Redesigning an antibody Fv against a Bacteroidales nucleotidyltransferase domain

The target is a Polymerase beta nucleotidyltransferase domain-containing protein from Bacteroidales, and the binder is an antibody Fv, VH plus VL, with each chain numbered sequentially from its first residue.

Target sequence: MYGLSDTVITDICSVFRSFPNIDKVLIFGSRAKGTYSEGSDIDLAAVGENITFNQLMDINIQIEDLGLLYKVDVVDYNKNVGTPIGEHIDRVGLLFYEKQ

Starting design, the first incumbent: VH: QVQLVESGAEVKKPGSSVKVSCKASGGTFNKGVMSWVRQAPGRGLEWMGRFVPKFDIANYAQNFPGRVTITADKSTSTVYMELRSLTSDDTAVYYCARTELEGAKQVWGQGTMVTVSS VL: AIRMTQSPSTLSASVGDRVTITCRASQTVGKYLAWYQQKPGKAPKLLIYDASKLASGVPSRFSGSGSGTEFTLTISSLQPDDFATYYCQQKVGGDDFTFGQGTRLEIK

In silico complex, binder last:
């Protein structure tokens, strides 16, 4: 799915499960559009209340600790609503993770 | 061609709540963003919030702290806006609008008059 | 929230006139600005999005320009159908999508 193994997806989702204020994560960019190459980044938007800068940094560190061969970028969905990246996410985005 | 039909006019007492519906027909419900905008008599436009059916995500204006909830029923292609703790300042016409995710096409409902009086 | 201020508040003009309405933002909104037309008793109609892009079905006599904090709506040759109230709206992410207070365009 998205050109990623089930193991990669499961491992990334397990990181988000440890943050109860994150309700959803959307995948966007080339992997959501189906235009990815094997080495393409994993572009994610976290949807939740009161996501802090420190929380985003903690998420990135935990994902990096998974030892994946991909660069994973996580942005705050609510802070990007109405911007070019937010409109791209709305247009091409797909549900990657949902709490519970 | 998308069309939006809102629920009928309402008269409410202070302290109560109102739930306005907006039914979309034509087009694909998940391929647009639904917005709510109100206008008090003789006044300007005020953005209240939006709903993205594709992801089931709502965003709300900060001028309505804790008073607005926007939900949807995908099976009926209907979006709802609930405004709680009404005062006379909430007397307004409430519009829904739909913006297509691809392209610039935007359509509006006919407006729902909500009157708050004792 | 970003405050949007329109000028003038009311404008009187004749058919055939060139009309300009200005919108100023309290902080930069980039190009994420829309213009709407509203006639009495009717819902607003989108005219311009992304500061300068004409919405579908809008006559070419309407144009928008500007970026950052200062924006204009221009009607090159006013028609009878153009007498209405005009609103700008900023659509910057992470903020309310606030409208200007409106500009009422009246027949002279």

Every structure and binding effect below is a computed estimate that only experiments could confirm.

1. What happens when VH takes F55I, D56F, L101M and E102L together? In the incumbent, F55 packs against target L26, D90, G93 and L94, while the backbone of D56 hydrogen-bonds to target K24. L101 lies against target D90 and R91, and E102 against R91. The combination is predicted to impair binding severely, so the incumbent stays. The model offers no reliable placement for the new side chains, so their contacts cannot be read. One possible factor is that I55 lacks the broad aromatic face of F55, but four changes at once leave the blame unassigned.

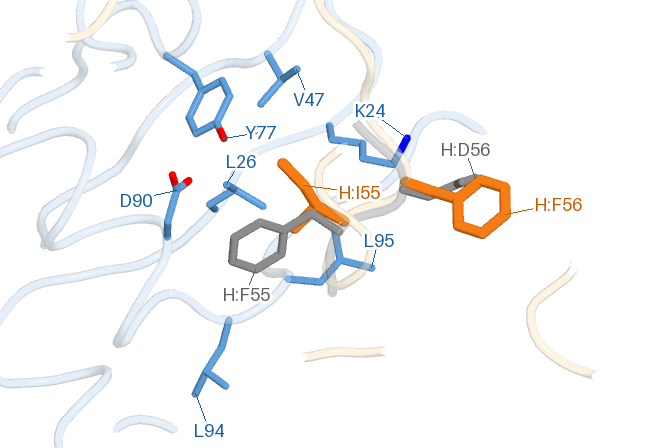
VH F55I and D56F laid onto the earlier design's pose, with the old side chains gray, the new ones orange and target residues, including K24, L26, D90 and L94, blue. Dashes in these pictures mark polar contacts in a single prediction; the text follows the consensus of the predictions, so the two can differ.

2. Can the same incumbent accept L101R in VH with Y32F and G93Q in VL? VH L101 packs on target D90 and R91, VL Y32 rests on target P84, and VL G93 pairs backbone to backbone with target V81. This design ranks far worse and is dropped. Its binding pose is too uncertain to show what replaces those contacts. G93Q puts a sizeable side chain where glycine has none, which may crowd the close backbone pairing, though the other two substitutions could matter as much.

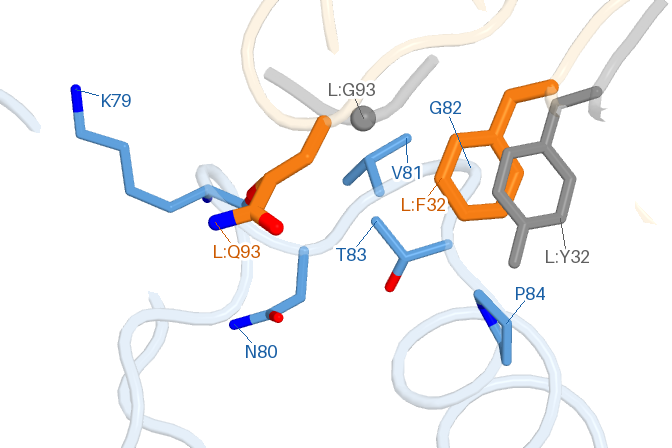
VL G93Q and Y32F, drawn with target K79, N80, V81, G82, T83 and P84.

3. How does VL respond to G30N plus Y32N? G30 has no steady contact with the target, and Y32 still packs on target P84. This pair is predicted to improve binding, and both substitutions carry forward in a new incumbent. N30 remains without a steady contact, while N32 now packs on target T83 instead of P84. A smaller, polar side chain plausibly suits the polar threonine, but the pair was not separated.

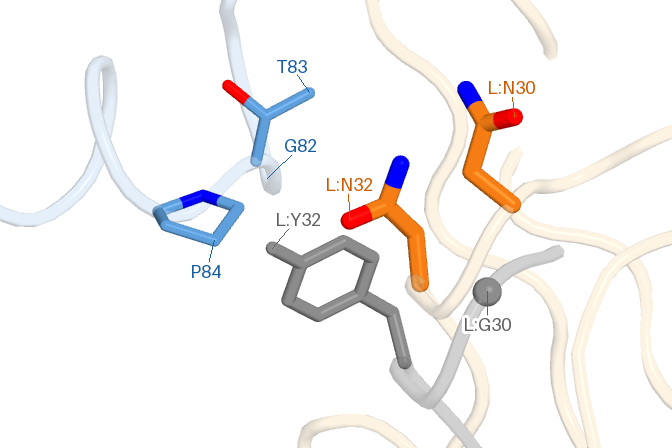
VL Y32N and G30N, drawn with target G82, T83 and P84.

4. What do N30D, G103T and A104K in VH add to that design? None of the three original residues makes a steady contact with the target. Predicted affinity rises, and all three substitutions join the incumbent. D30 and T103 still touch nothing steadily, but K104 forms a salt bridge with target E87. Attraction between these opposite charges is the likeliest source of the gain, though the other two changes cannot be ruled out.

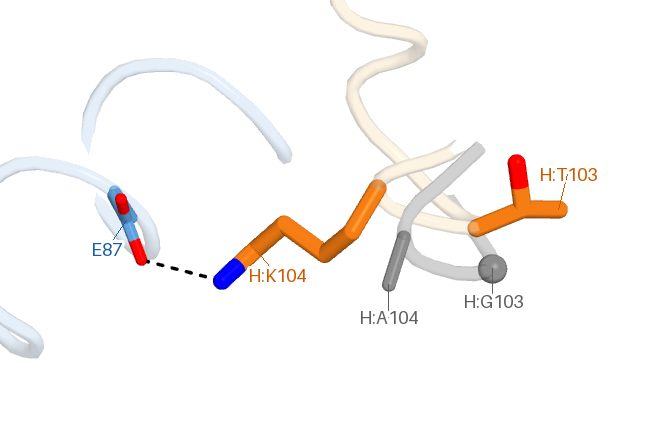
VH A104K and G103T, drawn with target E87.

5. Can tyrosine stand in for arginine at VH position 50, in a design that also carries VL K91I? R50 hydrogen-bonds to target Y77, packs on V81 and forms a salt bridge with D90. K91 makes only slight contact with target V81, G82, T83 and E87. The double substitution is computed to be strongly unfavorable, and the incumbent is kept. No dependable pose emerges for either new residue. Tyrosine has no positive charge to pair with D90, a plausible cost, although K91I also removes a charge.

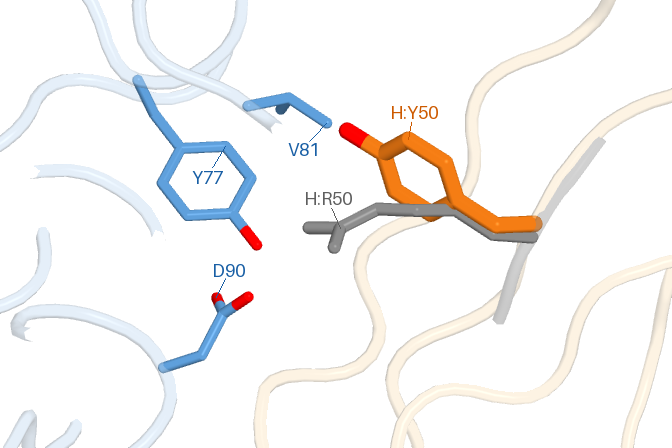
VH R50Y laid onto the earlier design's pose, with target Y77, V81 and D90.

6. Does the tip of CDR-H3 accept L101R and E102D? In VH, L101 packs on target D90 and R91, and E102 packs on R91. Predicted binding is much weaker, and neither substitution is retained. The model does not settle on a binding pose, so the new contacts are unknown. E102D keeps its negative charge, whereas L101R brings a positive charge close to the like-charged R91. That repulsion may contribute, even with the acidic D90 nearby.

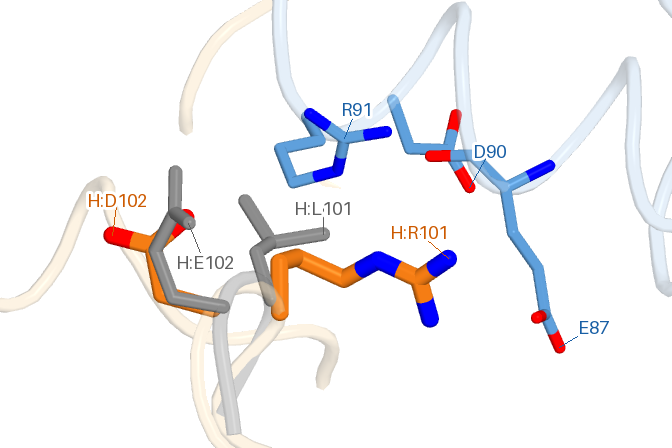
VH L101R and E102D, drawn with target E87, D90 and R91.

7. What follows from K31S, G32A and V33T in VH, joined by V92Q in VL? K31 and G32 have no steady target contact, V33 only grazes target D90, and V92 only grazes target V81. This design ranks better than the incumbent and replaces it, so all four substitutions carry forward. The contacts at the changed positions stay essentially as they were. Elsewhere, VL F97, already against V81, now also packs on target G82. That small gain does not clearly explain the improvement, and no single substitution can be credited.

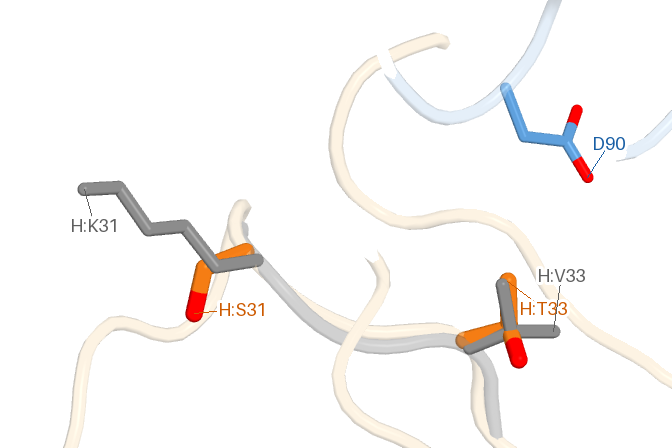
VH V33T and K31S, drawn with target D90.

8. Would F55I in VH work with F97Y in VL? F55 packs on target L26, D90, G93 and L94, and F97 packs on V81 and G82. Predicted binding is weaker, so the incumbent holds. I55 keeps L26, D90 and G93, adds Y77 and a backbone hydrogen bond to K24, but loses L94. Y97 hydrogen-bonds to the backbone of G82. Meanwhile VH K54 gives up its hydrogen bonds to the backbone of D90, R91 and G93, packing on R91 and V92 instead, and VH V52 packs on D90. The loss of K54's polar contacts is a reasonable suspect.

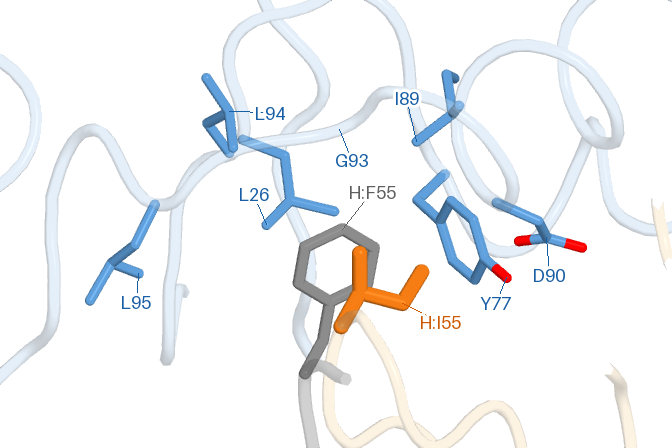
VH F55I, drawn with target L26, Y77, I89, D90, G93, L94 and L95.

9. What if VH takes I57P and L101I while VL takes K91E? I57 packs on target V47 and Y77, L101 on D90 and R91, and K91 now forms a salt bridge with E87. The triple substitution is predicted to impair binding greatly and is not adopted. None of the new side chains can be placed with confidence. K91E swaps attraction to E87 for repulsion between two negative charges, a likely penalty, though proline at 57 or isoleucine at 101 may also be costly.

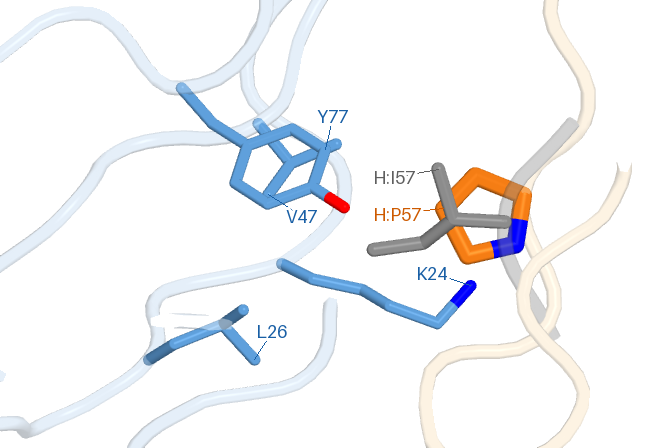
VH I57P laid onto the earlier design's pose, with target K24, L26, V47 and Y77.

10. Can VH do without the polar side chains of T33 and N59, using T33G and N59M? T33 only brushes target D90, while N59 hydrogen-bonds to target N78. The design ranks worse, and the incumbent remains. G33 has no steady contact, and M59 packs on N78 without the hydrogen bond. R50 loses its hydrogen bond to Y77 and its packing on V81, and F55 loses L94. New packing of L101 on E87 and a salt bridge from E102 to R91 do not make up the difference. Methionine's inability to replace asparagine's hydrogen bond is one plausible reason.

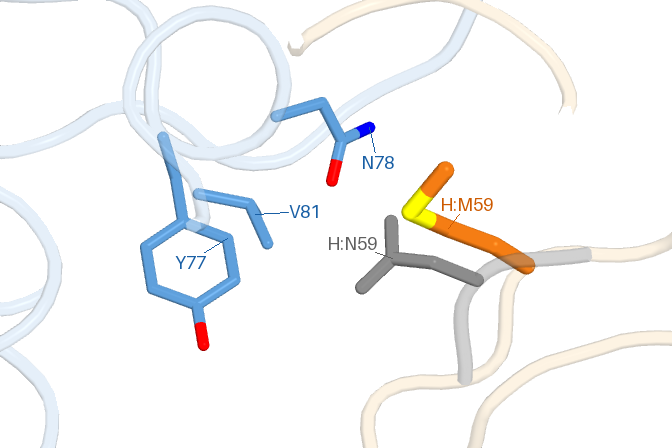
VH N59M, drawn with target Y77, N78 and V81.

11. How does VH fare with D56N, I57V, N59L and L101P? D56 bonds to target K24 through its backbone, I57 packs on V47 and Y77, N59 hydrogen-bonds to N78, and L101 packs on D90 and R91. Predicted affinity falls sharply, so the design is set aside. N56 keeps the backbone bond, and V57 holds V47 and Y77 while adding K24. L59 merely packs on N78, and P101 has no steady contact. K54 also loses its bond to the backbone of D90, and VL F97 its packing on G82. The missing contacts at position 101 may weigh heavily, but the model does not isolate them.

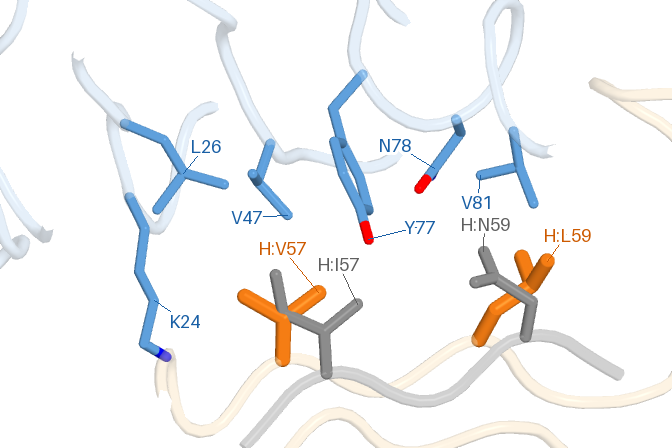
VH I57V and N59L, drawn with target K24, L26, V47, Y77, N78 and V81.

12. What becomes of the interface with R50Q and K104H in VH and G93W and F97Q in VL? R50 engages target Y77, V81 and D90, and K104 pairs with E87. G93 lightly touches target N78, K79, N80, V81 and T83, while F97 packs on V81 and G82. This combination is computed to be highly unfavorable, leaving the incumbent in place. The predicted pose is too uncertain to interpret. Tryptophan is far larger than glycine and may not fit so close to the target, though three other contacting residues change as well.

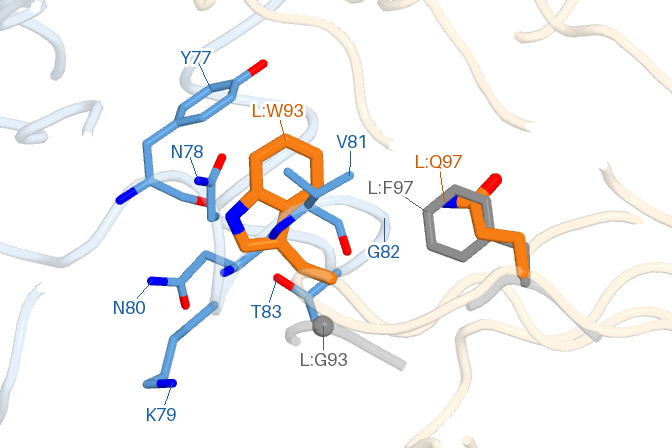
VL G93W and F97Q laid onto the earlier design's pose, with target residues Y77 through T83 except P84 and beyond.

13. Does the incumbent tolerate T33H, V52M and K54M in VH with N32F in VL? T33 barely meets target D90, and V52 makes light contact with Y77 and D90. K54 hydrogen-bonds to the backbone of D90, R91 and G93, and VL N32 packs on T83. The design ranks far worse and goes no further. Its new contacts cannot be assigned reliably. Methionine cannot form the hydrogen bonds that K54 makes with its side chain, which probably hurts, but the effect is shared among four substitutions.

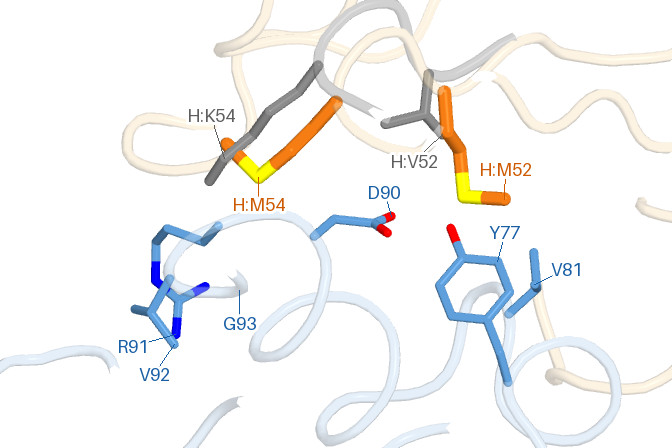
VH K54M and V52M laid onto the earlier design's pose, with target Y77, V81, D90, R91, V92 and G93.

14. What changes with two modest substitutions, L101M in VH and G94A in VL? L101 packs on target D90 and R91, and G94 pairs backbone to backbone with target N78 and K79. Predicted affinity is essentially unchanged, and the incumbent is retained. M101 keeps both of its predecessor's neighbors. A94 packs on N78 and K79, although the backbone hydrogen bonds are no longer seen. Leucine and methionine are both nonpolar and of similar size, which fits the near-neutral result.

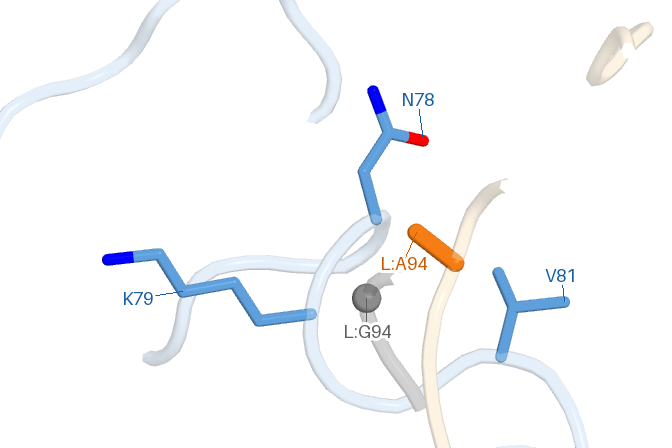
VL G94A, drawn with target N78, K79 and V81.

15. Can a more hydrophobic set, R50M, V52L, F55I and E102Y, serve in VH? R50 hydrogen-bonds to target Y77, packs on V81 and pairs with D90, while V52 lightly touches Y77 and D90. F55 packs on L26, D90, G93 and L94, and E102 on R91. Predicted binding is far weaker, and the incumbent stands. No trustworthy pose shows where the replacements go. Losing the positive charge opposite D90 is a likely contributor, but the other three substitutions are not excluded.

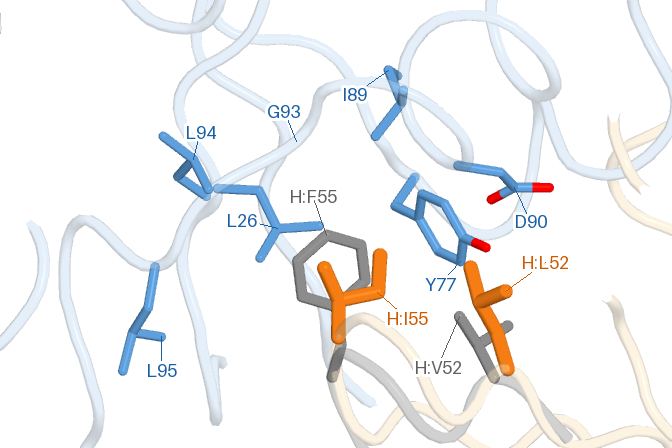
VH F55I and V52L, drawn with target L26, Y77, I89, D90, G93, L94 and L95.

16. What is the effect of I57V and L101T in VH with G93R and G94P in VL? I57 packs on target V47 and Y77, and L101 on D90 and R91. G93 grazes the stretch from N78 to V81 and T83, and G94 makes backbone hydrogen bonds with N78 and K79. The design ranks far worse and is not carried forward. V57 and T101 keep their predecessors' contacts, and F55 adds I89. R93 has no steady contact, while P94 packs on N78, K79 and V81 without the backbone bonds. A94 lost those bonds too, with little predicted effect, so the bulk of R93 is perhaps the likelier problem.

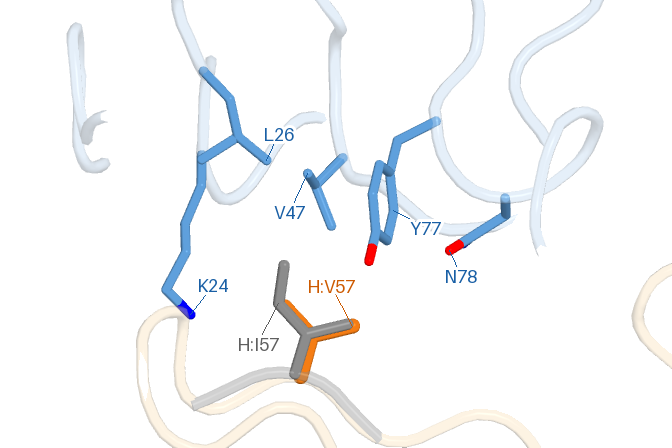
VH I57V, drawn with target K24, L26, V47, Y77 and N78.

17. How does the incumbent respond to R50Y, F55A and I57M in VH plus G93D in VL? R50 engages target Y77, V81 and D90, F55 packs on L26, D90, G93 and L94, and I57 packs on V47 and Y77. G93 lightly touches N78, K79, N80, V81 and T83. The set is predicted to impair binding severely, and the incumbent is unchanged. The new residues have no dependable placement. Alanine is much too small to cover what phenylalanine covers, a probable loss, though it is only one of four changes.

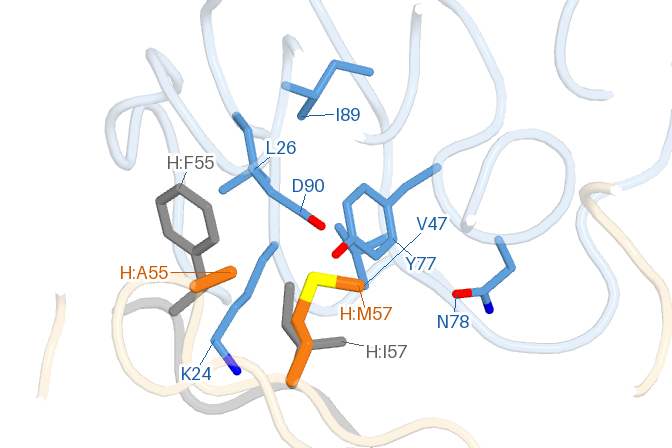
VH F55A and I57M laid onto the earlier design's pose, with target K24, L26, V47, Y77, N78, I89 and D90.

The best design overall is therefore the one reached with K31S, G32A, V33T and V92Q, which also carries the two earlier sets of accepted substitutions. It is predicted to bind far better than the starting design.

Best design: VH: QVQLVESGAEVKKPGSSVKVSCKASGGTFDSATMSWVRQAPGRGLEWMGRFVPKFDIANYAQNFPGRVTITADKSTSTVYMELRSLTSDDTAVYYCARTELETKKQVWGQGTMVTVSS VL: AIRMTQSPSTLSASVGDRVTITCRASQTVNKNLAWYQQKPGKAPKLLIYDASKLASGVPSRFSGSGSGTEFTLTISSLQPDDFATYYCQQKQGGDDFTFGQGTRLEIK

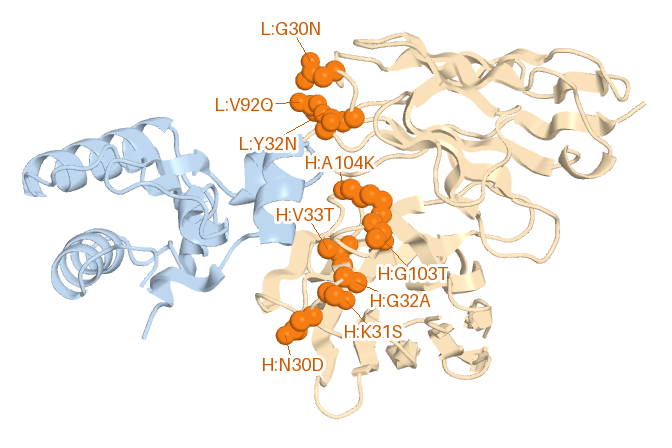
The whole final complex, with the target pale blue, the binder pale orange and the side chains that differ from the start shown as orange spheres.

What does this target want from a binder? The predictions favor a CDR-H2 that mixes charge, polarity and grease. At VH 50, arginine answers target D90 and Y77, and every design replacing it with Y, Q or M ranks far worse, always alongside other changes. At 54, a lysine reaches the backbone of D90, R91 and G93. At 55, a large aromatic suits L26 and L94, while I and A appear only in losing designs. At 57, a nonpolar side chain meets V47 and Y77; valine keeps those contacts, but its own effect is unresolved. At 59, asparagine's hydrogen bond to N78 seems worth more than the packing of M or L. D56 contributes through its backbone, which asparagine preserves.

In CDR-H3, position 101 favors a nonpolar side chain of leucine's size, with methionine apparently tolerated. E102 sits well beside R91, and a lysine at 104 can pair with E87. In VL, K91 also pairs with E87, asparagine at 32 suits T83, and an aromatic at 97 covers V81 and G82. Glycine looks safest at 93, where Q, W, R and D all feature in much weaker predicted designs; at 94, alanine appears acceptable.

The predictions advise against negative charge near E87, where VL D50 is already close, against extra positive charge near R91, and against bulk at VL 93. Because most substitutions were tested in groups, these remain preferences to test one at a time.